Biochemist: What makes this site hard for an antibody? The target is a NifU-like protein from Actinomycetes, a family linked to iron–sulfur cluster assembly.

Structural biologist: It mixes chemistries. Greasy side chains on helices and loops sit among acids and arginines, so a binder must bury the first while pairing charges with the second. None of what follows has been tested at the bench: structures and outcomes alike are computed predictions.

Biochemist: Here are the sequences, numbered sequentially along each chain.
Target: MGSVAEELVAQFDTMVRRDGGAVRLVSEGPDRIEVAYRPGSAGPDCSDDVCVLPQNELATLMAETLGRRSPGTELVVTVAP
Starting antibody, heavy and light variable domains: VH: QVQLVQSGAEVKKPGSSVKVSCKASGGTSHIYIISWVRQAPGQGLEWMGWILPAIGLTNYAQKFQGRVIITADESSNTAYMELNSLKSEDTAVYYCAKIPLYSNPDSYTDPSRHLGIWGQGTMVTVSS VL: DIVLTQTPLSLPVSLGDQASISCRSSQSVLDSNGNNNLHWYLQKPGQSPKLLIYKVSNRASGVPDRFSGSGSGTDFTLKISRVEAEDLGVYFCSQNRDISTTTFGAGTKLELK

The predicted pose of the binder on its target:
Amino acid sequence: MGSVAEELVAQFDTMVRRDGGAVRLVSEGPDRIEVAYRPGSAGPDCSDDVCVLPQNELATLMAETLGRRSPGTELVVTVAP
Amino acid sequence: QVQLVQSGAEVKKPGSSVKVSCKASGGTSHIYIISWVRQAPGQGLEWMGWILPAIGLTNYAQKFQGRVIITADESSNTAYMELNSLKSEDTAVYYCAKIPLYSNPDSYTDPSRHLGIWGQGTMVTVSS
Amino acid sequence: DIVLTQTPLSLPVSLGDQASISCRSSQSVLDSNGNNNLHWYLQKPGQSPKLLIYKVSNRASGVPDRFSGSGSGTDFTLKISRVEAEDLGVYFCSQNRDISTTTFGAGTKLELK
């Protein structure tokens, strides 16, 4: 069984990997979780639809999920390779 | 060309449950929200909750917490809304609607958090 | 929760009139990304609601330019420059500032005098 942070990251990493993205855990503290998000590619196959989840939308969804699992814990999402 | 197709009308007795389906077709994105909204006869729109099918994340309106269960089967692109312990005041048309969450980095599509595509509605009648 | 108050609740018009519908929010609808998440829907009799205007002033695909939206702060307005028969129905404003919840105004029925 992983920590709340590890489970959160694994869940969202699985989601974004379908579009070539990744989420990884950078640090975990008692009141703060920091994650790095690498957005997926915007290749030719995305010509008809949005193919990249924006960092701000990912952050919103992760914060909603974290707030239910660990109320009061801050989430920081940074864009990184 | 995205469409949301809902299951057919239902007649239910008080105390029973109803499960309405909403099948998405025509889109290529797998990251979106399905929102459920109902409308009693002659009344306005009432938001019930939503699901992000890709990870099963749900959020429910406080009024429906404990009575509504929203689920999804991603393999069939179908979301479900189940409302339990039905009462006559639950008689309404139930709609599903899609909120897109993707944007293209080239910025020709902006996520708008609006209910852009709506299903045709499912009439649920609760009567003894 | 953010309450949306629409006025008027009923708006009788003649075809060709200009129409104006107000939506006032109890709190700012500005999200953390700087977007005012205030939208307008039209529901014609017997139909599902359809998106008309998103993020205050952006017309959805296929919406005629006689529809315009405006507003700032907590006060928002939908205008129809020349009402046509196909515009009759109930107009709803909505907000989903935080994506976690959606609220709707009570609706404004645009109807012939």
């Amino acid at each position: 069984m992983g920590s709340v942070a590890e489970e959160l990251v694994a869940q969202f990493d699985t989601m974004v990997r379908r579009d070539g993205g990744a989420v990884r855990l950078v640090s975990e503290g008692p009141d703060r979780i920091e994650v790095a998000y690498r957005p997926g590619s915007a290749g030719p196959d995305c010509s008809d639809d949005v193919c990249v989840l924006p960092q701000n939308e990912l952050a919103t969804l992760m914060a909603e999920t974290l707030g239910r699992r660990s109320p009061g814990t801050e989430l920081v999402v940074t864009v990184a390779p | 060309q995205v469409q949301l197709v809902q299951s057919g009308a239902e007649v239910k007795k008080p105390g029973s449950s109803v499960k309405v389906s909403c099948k998405a077709s025509g889109g290529t994105s797998h990251i979106y929200i399905i929102s459920w909204v109902r409308q009693a006869p002659g009344q306005g729109l009432e938001w019930m909750g939503w699901i992000l099918p890709a990870i099963g994340l749900t959020n429910y309106a406080q009024k429906f917490q404990g009575r509504v269960i929203i689920t999804a089967d991603e393999s069939s692109n179908t979301a479900y809304m189940e409302l339990n312990s039905l009462k006559s005041e639950d008689t309404a048309v139930y709609y599903c609607a899609k909120i897109p969450l993707y944007s293209n980095p080239d910025s020709y599509t902006d996520p708008s958090r609006h209910l852009g595509i709506w299903g045709q509605g499912t009439m649920v009648t609760v009567s003894s | 929760d953010i309450v949306l108050t629409q006025t008027p609740l009923s708006l009788p018009v003649s075809l060709g009139d200009q129409a104006s519908i107000s939506c006032r929010s109890s709190q700012s609808v500005l999200d953390s990304n700087g977007n005012n998440n205030l939208h307008w829907y039209l529901q014609k009799p017997g139909q599902s609601p359809k998106l008309l205007i998103y993020k205050v002033s952006n017309r959805a695909s296929g919406v005629p330019d006689r529809f315009s939206g405006s507003g700032s702060g907590t006060d928002f307005t939908l205008k129809i420059s020349r009402v046509e028969a196909e515009d009759l129905g109930v107009y709803f404003c909505s907000q989903n500032r935080d994506i976690s919840t959606t609220t709707f105004g009570a609706g404004t029925k645009l109807e012939l005098k």
The first design pairs heavy T58Y, in CDR-H2, with light N33Q, in CDR-L1. Does it weaken or strengthen the grip on the target?

Structural biologist: Neither; the predicted grip is essentially unchanged, and the parent sequence stays. Heavy 58 bonds to the target's R68 through its backbone, and Y58 keeps that bond. Light N33 only grazes the target's N56, whereas Q33 rests against it. Meanwhile heavy N59 loses its contacts with R68, so the gain and loss may offset each other.

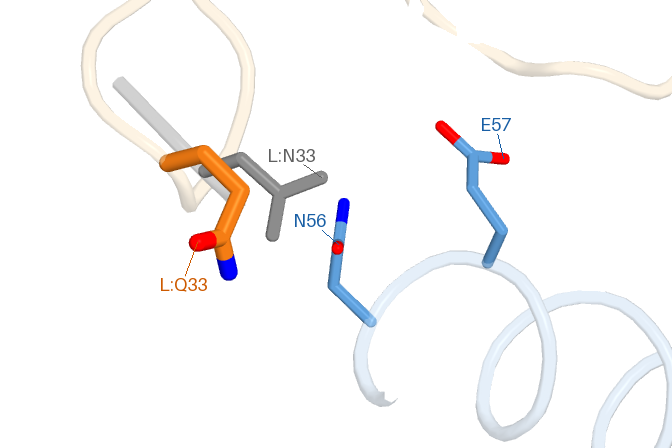
Light N33Q beside target residues N56 and E57, with the old side chain in gray, the new one in orange and the target in blue. Only one of the repeated predictions is pictured each time, with dashes for its possible hydrogen bonds; the text counts only contacts that most of the models share.

Biochemist: I need a binder at least as good as the parent. Does heavy N104G, in CDR-H3, clear that bar?

Structural biologist: Yes, it is predicted to match the parent, which is retained. N104 lies lightly against the target's C46, D49 and V50, and G104 has no steady contact. Heavy Y102 also loses its packing on D19 and L53. Presumably such light contacts contribute little.

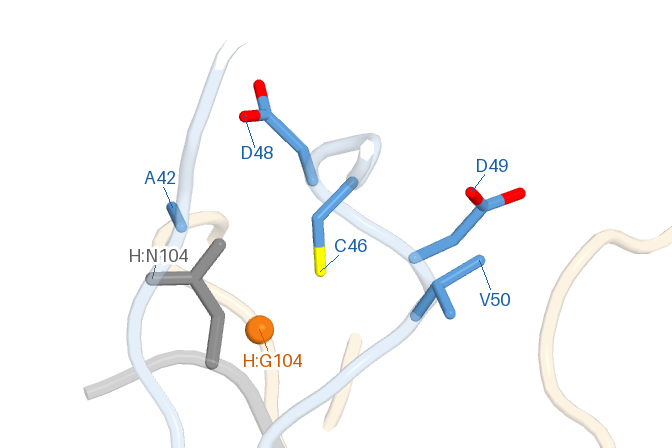
Heavy N104G near target residues C46, D49 and V50.

Biochemist: Does combining heavy L57K in CDR-H2, heavy Y102F in CDR-H3 and light S100D in CDR-L3 strengthen binding?

Structural biologist: No, binding is predicted to get weaker, so the parent stays. L57 packs on the target's T65; K57 gains a salt bridge with E64 but also sits near R68, which shares its charge. Y102 hydrogen-bonds to D19 and packs around C51, V52 and L53, while F102 keeps only C51. Light S100 hydrogen-bonds to E64, and D100 puts an acid near that acid. Like charges at 57 and 100 are a plausible cause, but this design can't separate the three substitutions.

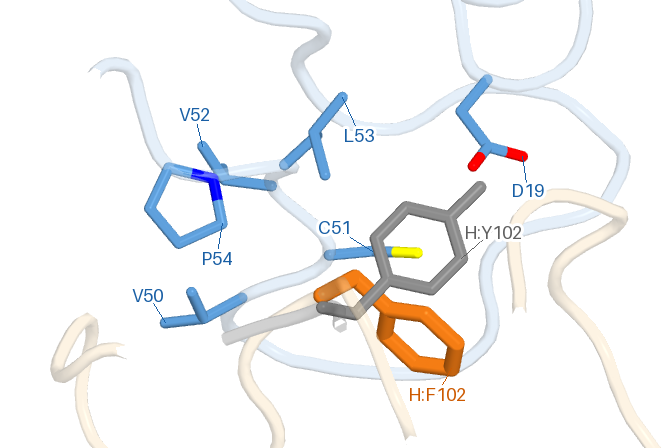
Heavy Y102F near target residues D19, C51, V52 and L53.

Biochemist: Does heavy T109I, in CDR-H3, together with light N33D, weaken the interaction?

Structural biologist: No, the interaction is predicted to be essentially unaffected, and the parent is kept. Neither T109 nor I109 has a steady target contact. Light N33 grazes the target's N56, and D33 hydrogen-bonds to it. One polar bond at the interface's edge may simply be worth little here.

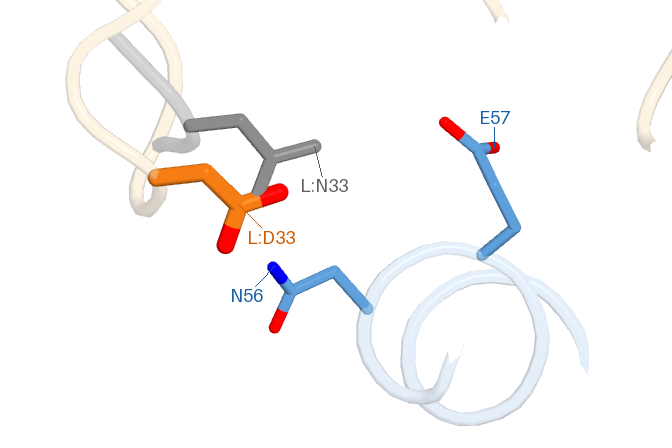
Light N33D facing target residues N56 and E57.

Biochemist: Is binding preserved, improved or reduced following heavy P105S, in CDR-H3?

Structural biologist: Preserved, by prediction, with the parent unchanged. P105 packs on the target's V52, and the smaller, polar S105 makes no steady contact. That proline contact therefore seems dispensable.

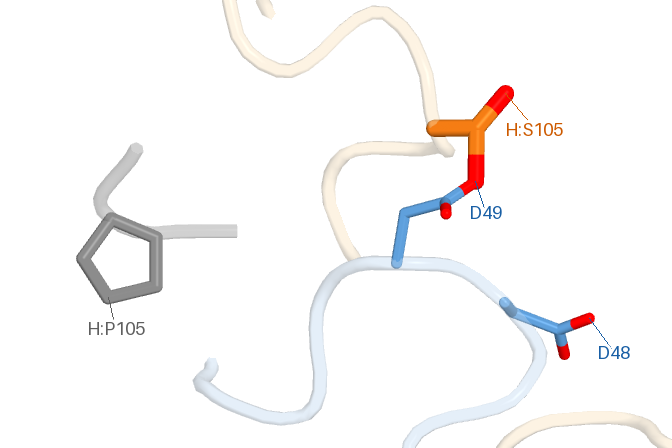
Heavy P105S near target residues D48 and D49, with the old binder laid onto the new pose.

Biochemist: Now heavy Y102F alone. Is binding enhanced?

Structural biologist: No, it is predicted to be essentially unaltered, and the parent stays. Y102 has its hydrogen bond to the target's D19 and packs on C51, V52 and L53. F102 gives up the bond but keeps those three packing contacts, which may be why little changes. It also suggests that Y102F is not enough to explain the earlier triple substitution's loss.

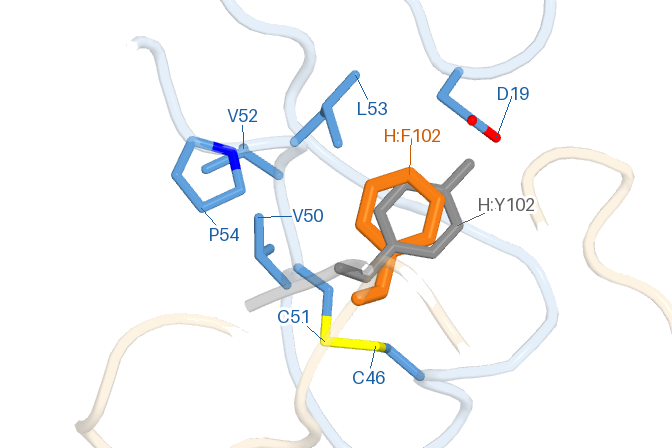
Heavy Y102F near target residues D19, C51, V52 and L53.

Biochemist: Does heavy S103T, next door in CDR-H3, weaken or strengthen the grip?

Structural biologist: Neither, according to the model; the parent remains. S103 pairs backbone to backbone with the target's V52. T103 keeps that pairing and adds packing on P54, but heavy N59 loses its hydrogen bond to R68 and heavy L101 its packing on L61. The extra methyl group's contact may be offset by those losses.

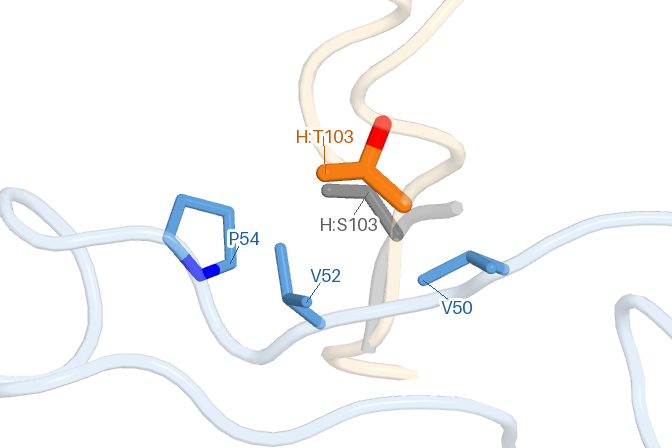
Heavy S103T near target residues V50, V52 and P54.

Biochemist: Next, heavy I55V in CDR-H2 with heavy N104P and P105R in CDR-H3. Is this design at least as good as the parent?

Structural biologist: Yes, it is predicted to surpass it, and it becomes the new parent sequence. V55 keeps the backbone bond to the target's Q11 and packs on Q11 and F12, but loses I55's contact with M15. P104 only grazes V50. R105 trades P105's packing on V52 for light contact with D49 and V50. Elsewhere, heavy L52 gains M15, L57 gains E64 and S103 gains P54, while N59 and L101 each lose a packing contact. An arginine near acidic D49 is plausibly favorable, but the three substitutions can't be ranked.

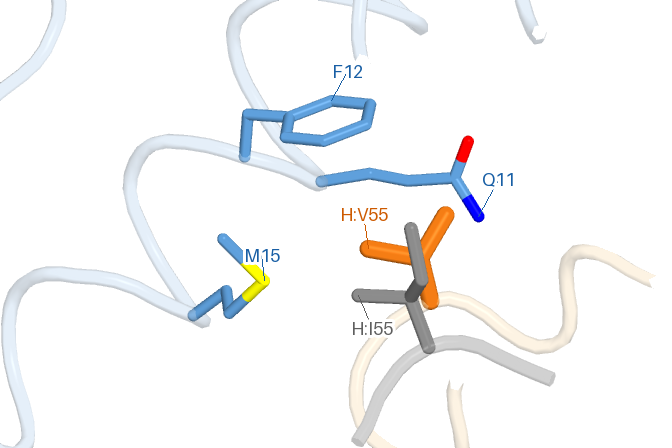
Heavy I55V near target residues Q11, F12 and M15.

Biochemist: On that new parent, does heavy I31Y in CDR-H1, with R105Y and T109I in CDR-H3, strengthen binding?

Structural biologist: No, binding is predicted to get weaker, and the parent stays. I31 packs on the target's M15, V16 and L53. Y31 keeps those, adds C51 and D19, and hydrogen-bonds to D19. R105 lies lightly against D49 and V50, while Y105 grazes P54; T109's slight touch on P54 disappears with I109. Heavy L52 also loses M15, and S103 loses P54. Removing the positive charge near D49 may hurt, though the blame can't be assigned.

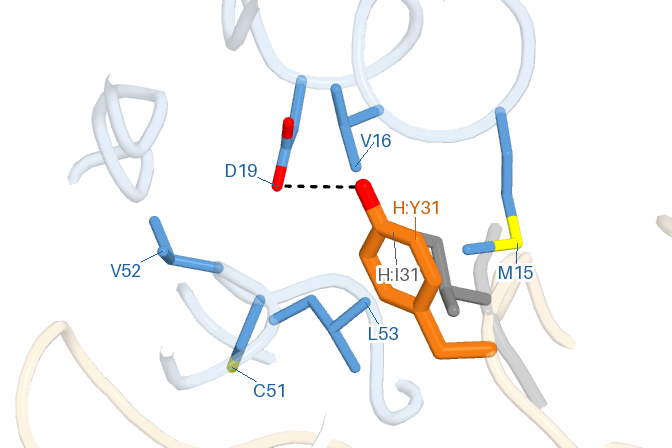
Heavy I31Y near target residues M15, V16, D19, C51 and L53.

Biochemist: Does heavy L101E, in CDR-H3, weaken the interaction?

Structural biologist: Yes, it is predicted to weaken it, so the parent is unchanged. L101 packs on the target's E57. With E101 the binder settles in a shifted position, residue 101 has no steady contact, and S103 loses both its backbone pairing with V52 and its packing on P54. An acid is probably a poor neighbor for acidic E57.

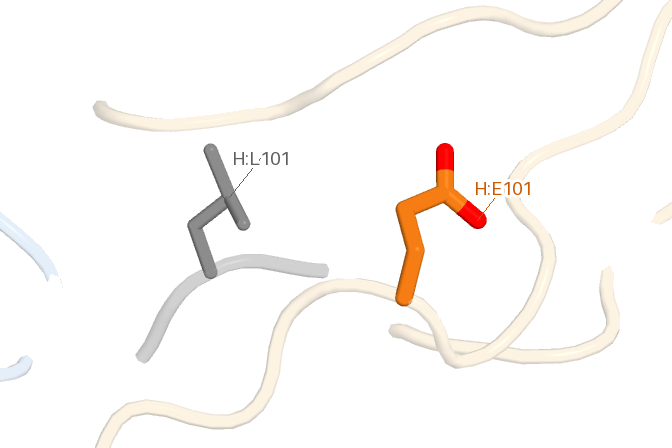
Heavy L101E with the old binder laid onto the new pose, where no target residue is close enough to be drawn.

Biochemist: Is binding preserved, improved or reduced by heavy A54V in CDR-H2 with S107A and D110E in CDR-H3?

Structural biologist: Reduced, by prediction; the parent holds. A54 and V54 both pack on the target's M15. S107 has no steady contact, yet A107 packs on P39 and pairs through its backbone with Q55. D110 hydrogen-bonds to N56; E110 keeps that bond and packs on N56, but brings its charge close to E57. That repulsion may contribute, although the contacts alone don't account for the result.

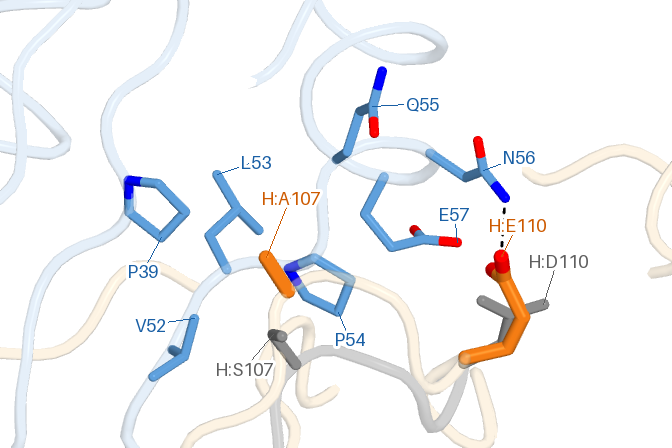
Heavy S107A and D110E near target residues P39, Q55, N56 and E57.

Biochemist: Is binding enhanced by heavy Y102K?

Structural biologist: Yes, it is predicted to be enhanced, and this design becomes the parent sequence. In the preceding parent, Y102 packs on the target's V50 and C51. K102 forms a salt bridge with D19 and packs on C51, V52 and L53. As the only substitution, it earns the credit: a positive charge facing an acid, on a chain long enough to pack as well, probably suits this spot.

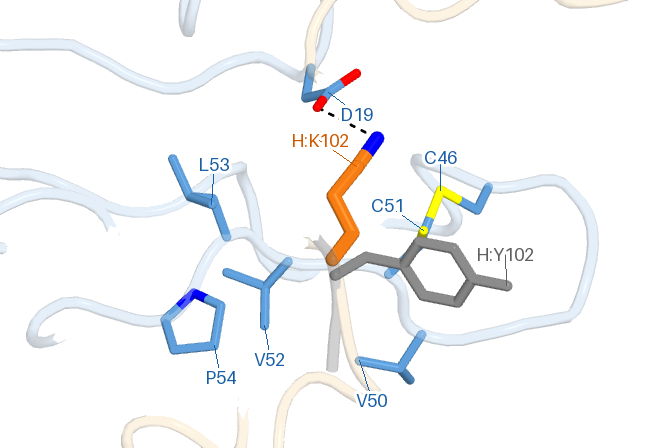
Heavy Y102K near target residues D19, V50, C51, V52 and L53.

Biochemist: Would heavy I31L plus L101F weaken or strengthen the grip?

Structural biologist: It is predicted to weaken it, and the parent stays. I31 packs on the target's M15 and L53, but L31 has no steady contact. L101 packs on E57, while F101 reaches V50, L53, E57 and L61. The binder shifts, however, and K102 loses its salt bridge with D19. The larger ring may gain its contacts at that lysine's expense, though I31L could share the blame.

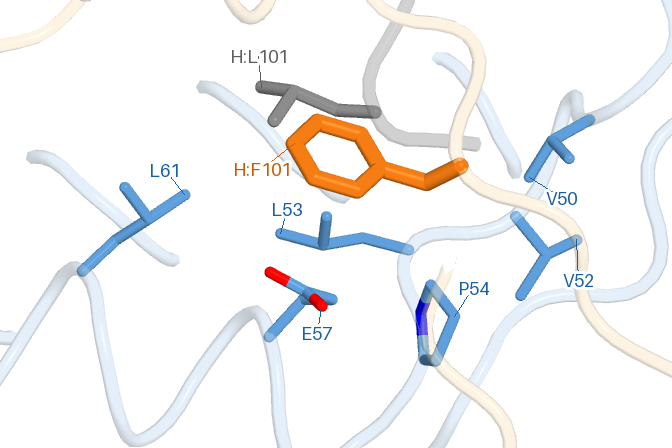
Heavy L101F near target residues V50, L53, E57 and L61.

Biochemist: Does heavy S112R, in CDR-H3, with light N33D do at least as well as the parent?

Structural biologist: Yes, it is predicted to surpass it and is carried forward. S112 has no steady contact, and R112 comes lightly against the target's D49. Light N33 packs on N56; D33 does too and adds a hydrogen bond. Heavy V55 also regains its backbone bond to Q11. Opposite charges at R112 and D49 may help, but the two substitutions aren't separated.

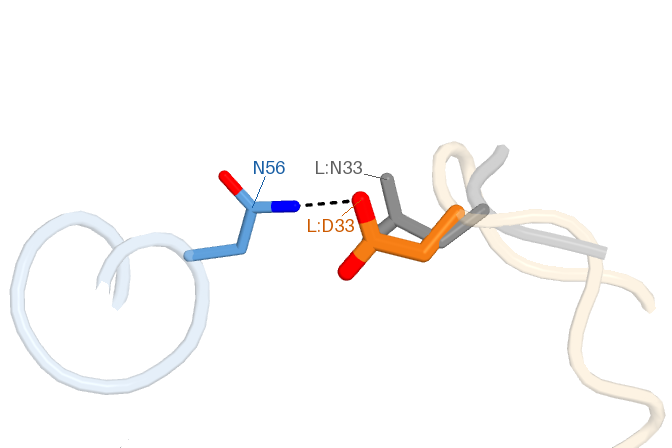
Light N33D near target residue N56.

Biochemist: Does heavy I31N in CDR-H1, with N59L in CDR-H2 and P104M in CDR-H3, strengthen binding?

Structural biologist: No, it is predicted to become far weaker, so the parent stays. I31 packs on the target's M15, V16, D19 and L53; N31 keeps only a hydrogen bond to D19. N59 hydrogen-bonds to R68, while L59 merely packs on it. P104 packs on D49, and M104 adds V50. Putting a polar group in a greasy spot and a greasy one beside an arginine probably costs binding, in unknown shares.

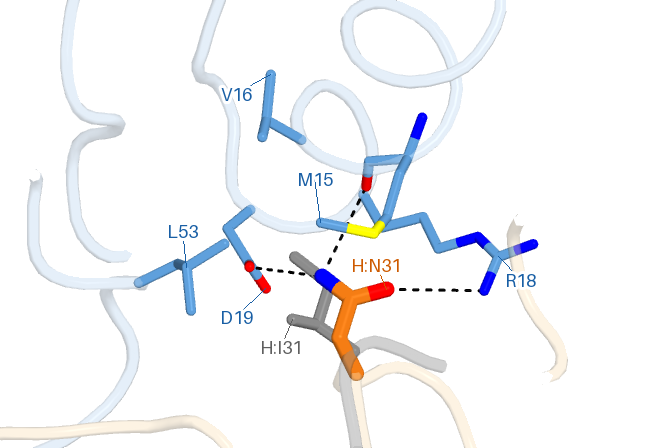
Heavy I31N near target residues M15, V16, D19 and L53.

Biochemist: Does combining heavy G27P and T28I in CDR-H1 with L52F in CDR-H2 weaken the interaction?

Structural biologist: Yes, by a large predicted margin; the parent remains. Residue 27 has no steady contact either way. T28 packs on the target's D45, and I28 loses it. L52 packs on M15 and L61, and F52 adds F12. But the binder shifts, I31 loses M15 and L53, and V55 loses its backbone bond to Q11. The bulkier ring may displace its neighbors, though the CDR-H1 substitutions could matter as much.

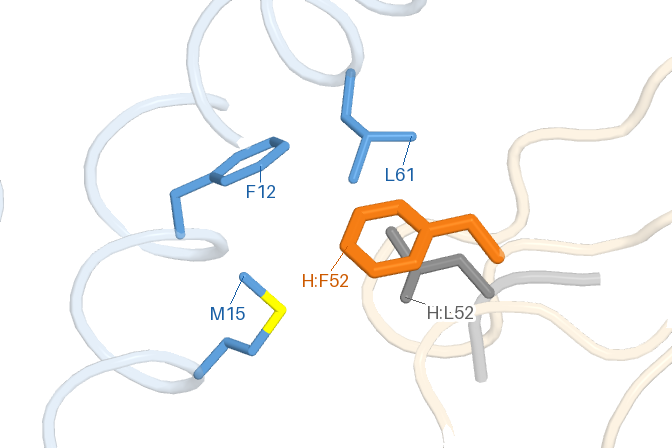
Heavy L52F near target residues F12, M15 and L61.

Biochemist: Finally, heavy G27D with L52I: is binding preserved, improved or reduced?

Structural biologist: Reduced, again by a large predicted margin, leaving the parent in place. Neither G27 nor D27 has a steady contact. L52 packs on the target's M15 and L61, while I52 keeps only L61. V55 and H30 gain contacts with M15, but L57 loses E64 and P111 loses P54. The different side-chain shape may fit less well, yet these contacts don't explain so large a drop.

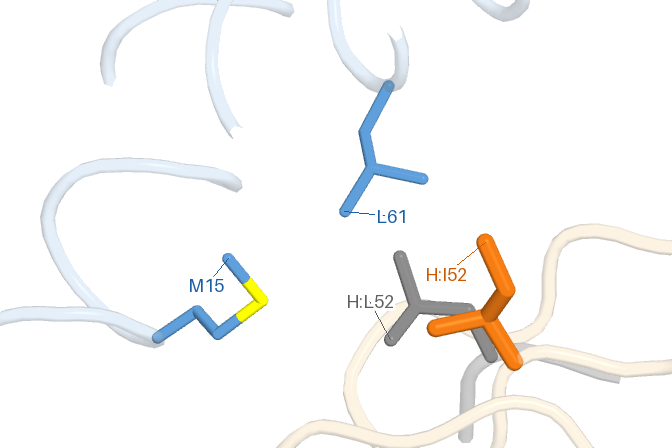
Heavy L52I near target residues M15 and L61.

Biochemist: Which design is best overall?

Structural biologist: The one carrying heavy I55V, Y102K, N104P, P105R and S112R with light N33D. It is predicted to be far better than the start.
Final antibody, heavy and light variable domains: VH: QVQLVQSGAEVKKPGSSVKVSCKASGGTSHIYIISWVRQAPGQGLEWMGWILPAVGLTNYAQKFQGRVIITADESSNTAYMELNSLKSEDTAVYYCAKIPLKSPRDSYTDPRRHLGIWGQGTMVTVSS VL: DIVLTQTPLSLPVSLGDQASISCRSSQSVLDSDGNNNLHWYLQKPGQSPKLLIYKVSNRASGVPDRFSGSGSGTDFTLKISRVEAEDLGVYFCSQNRDISTTTFGAGTKLELK

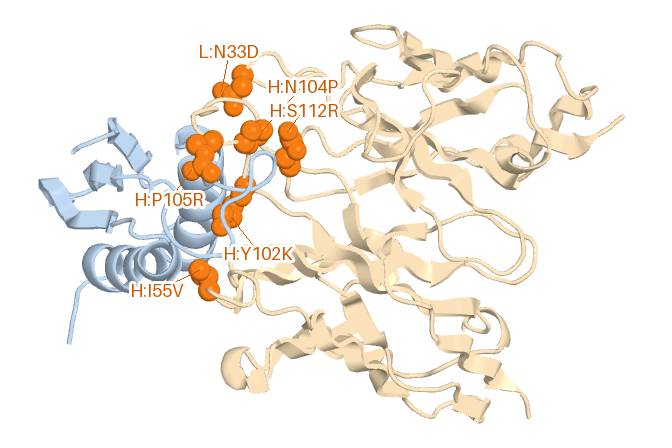
The whole final complex, with the target in pale blue, the binder in pale orange and the side chains that differ from the start as orange spheres.

Biochemist: So what does this target want from a binder?

Structural biologist: The clearest preference is at heavy 102: the predictions favor lysine, which pairs with the target's D19 and packs beside C51, V52 and L53. Tyrosine and phenylalanine are interchangeable there in the starting sequence. At heavy 101 they favor leucine against E57 and disfavor an acid; phenylalanine is doubtful, having been tried only alongside another substitution.

The greasy center seems to want isoleucine at heavy 31 and leucine at heavy 52, against M15 and its neighbors L53 and L61. Every replacement tried there ends up in a weaker design, but never alone. Asparagine at heavy 59 suits R68, though losing that contact is sometimes tolerated.

Heavy 103 works through its backbone, so serine and threonine both serve. Heavy 104 and 105 tolerate small changes, and proline and arginine there belong to an improved combination. Arginine at heavy 112 and aspartate at light 33 also come as an improved pair, but light N33D with T109I changes little. Heavy E74 with R18 and heavy R113 with E57 are salt bridges present from start to finish, never varied, so their worth is only inferred.

As for what to avoid, the predictions advise against new acids facing E57 or E64, and caution against bulk or polarity in the greasy center. A new contact isn't enough if it costs the contacts around it.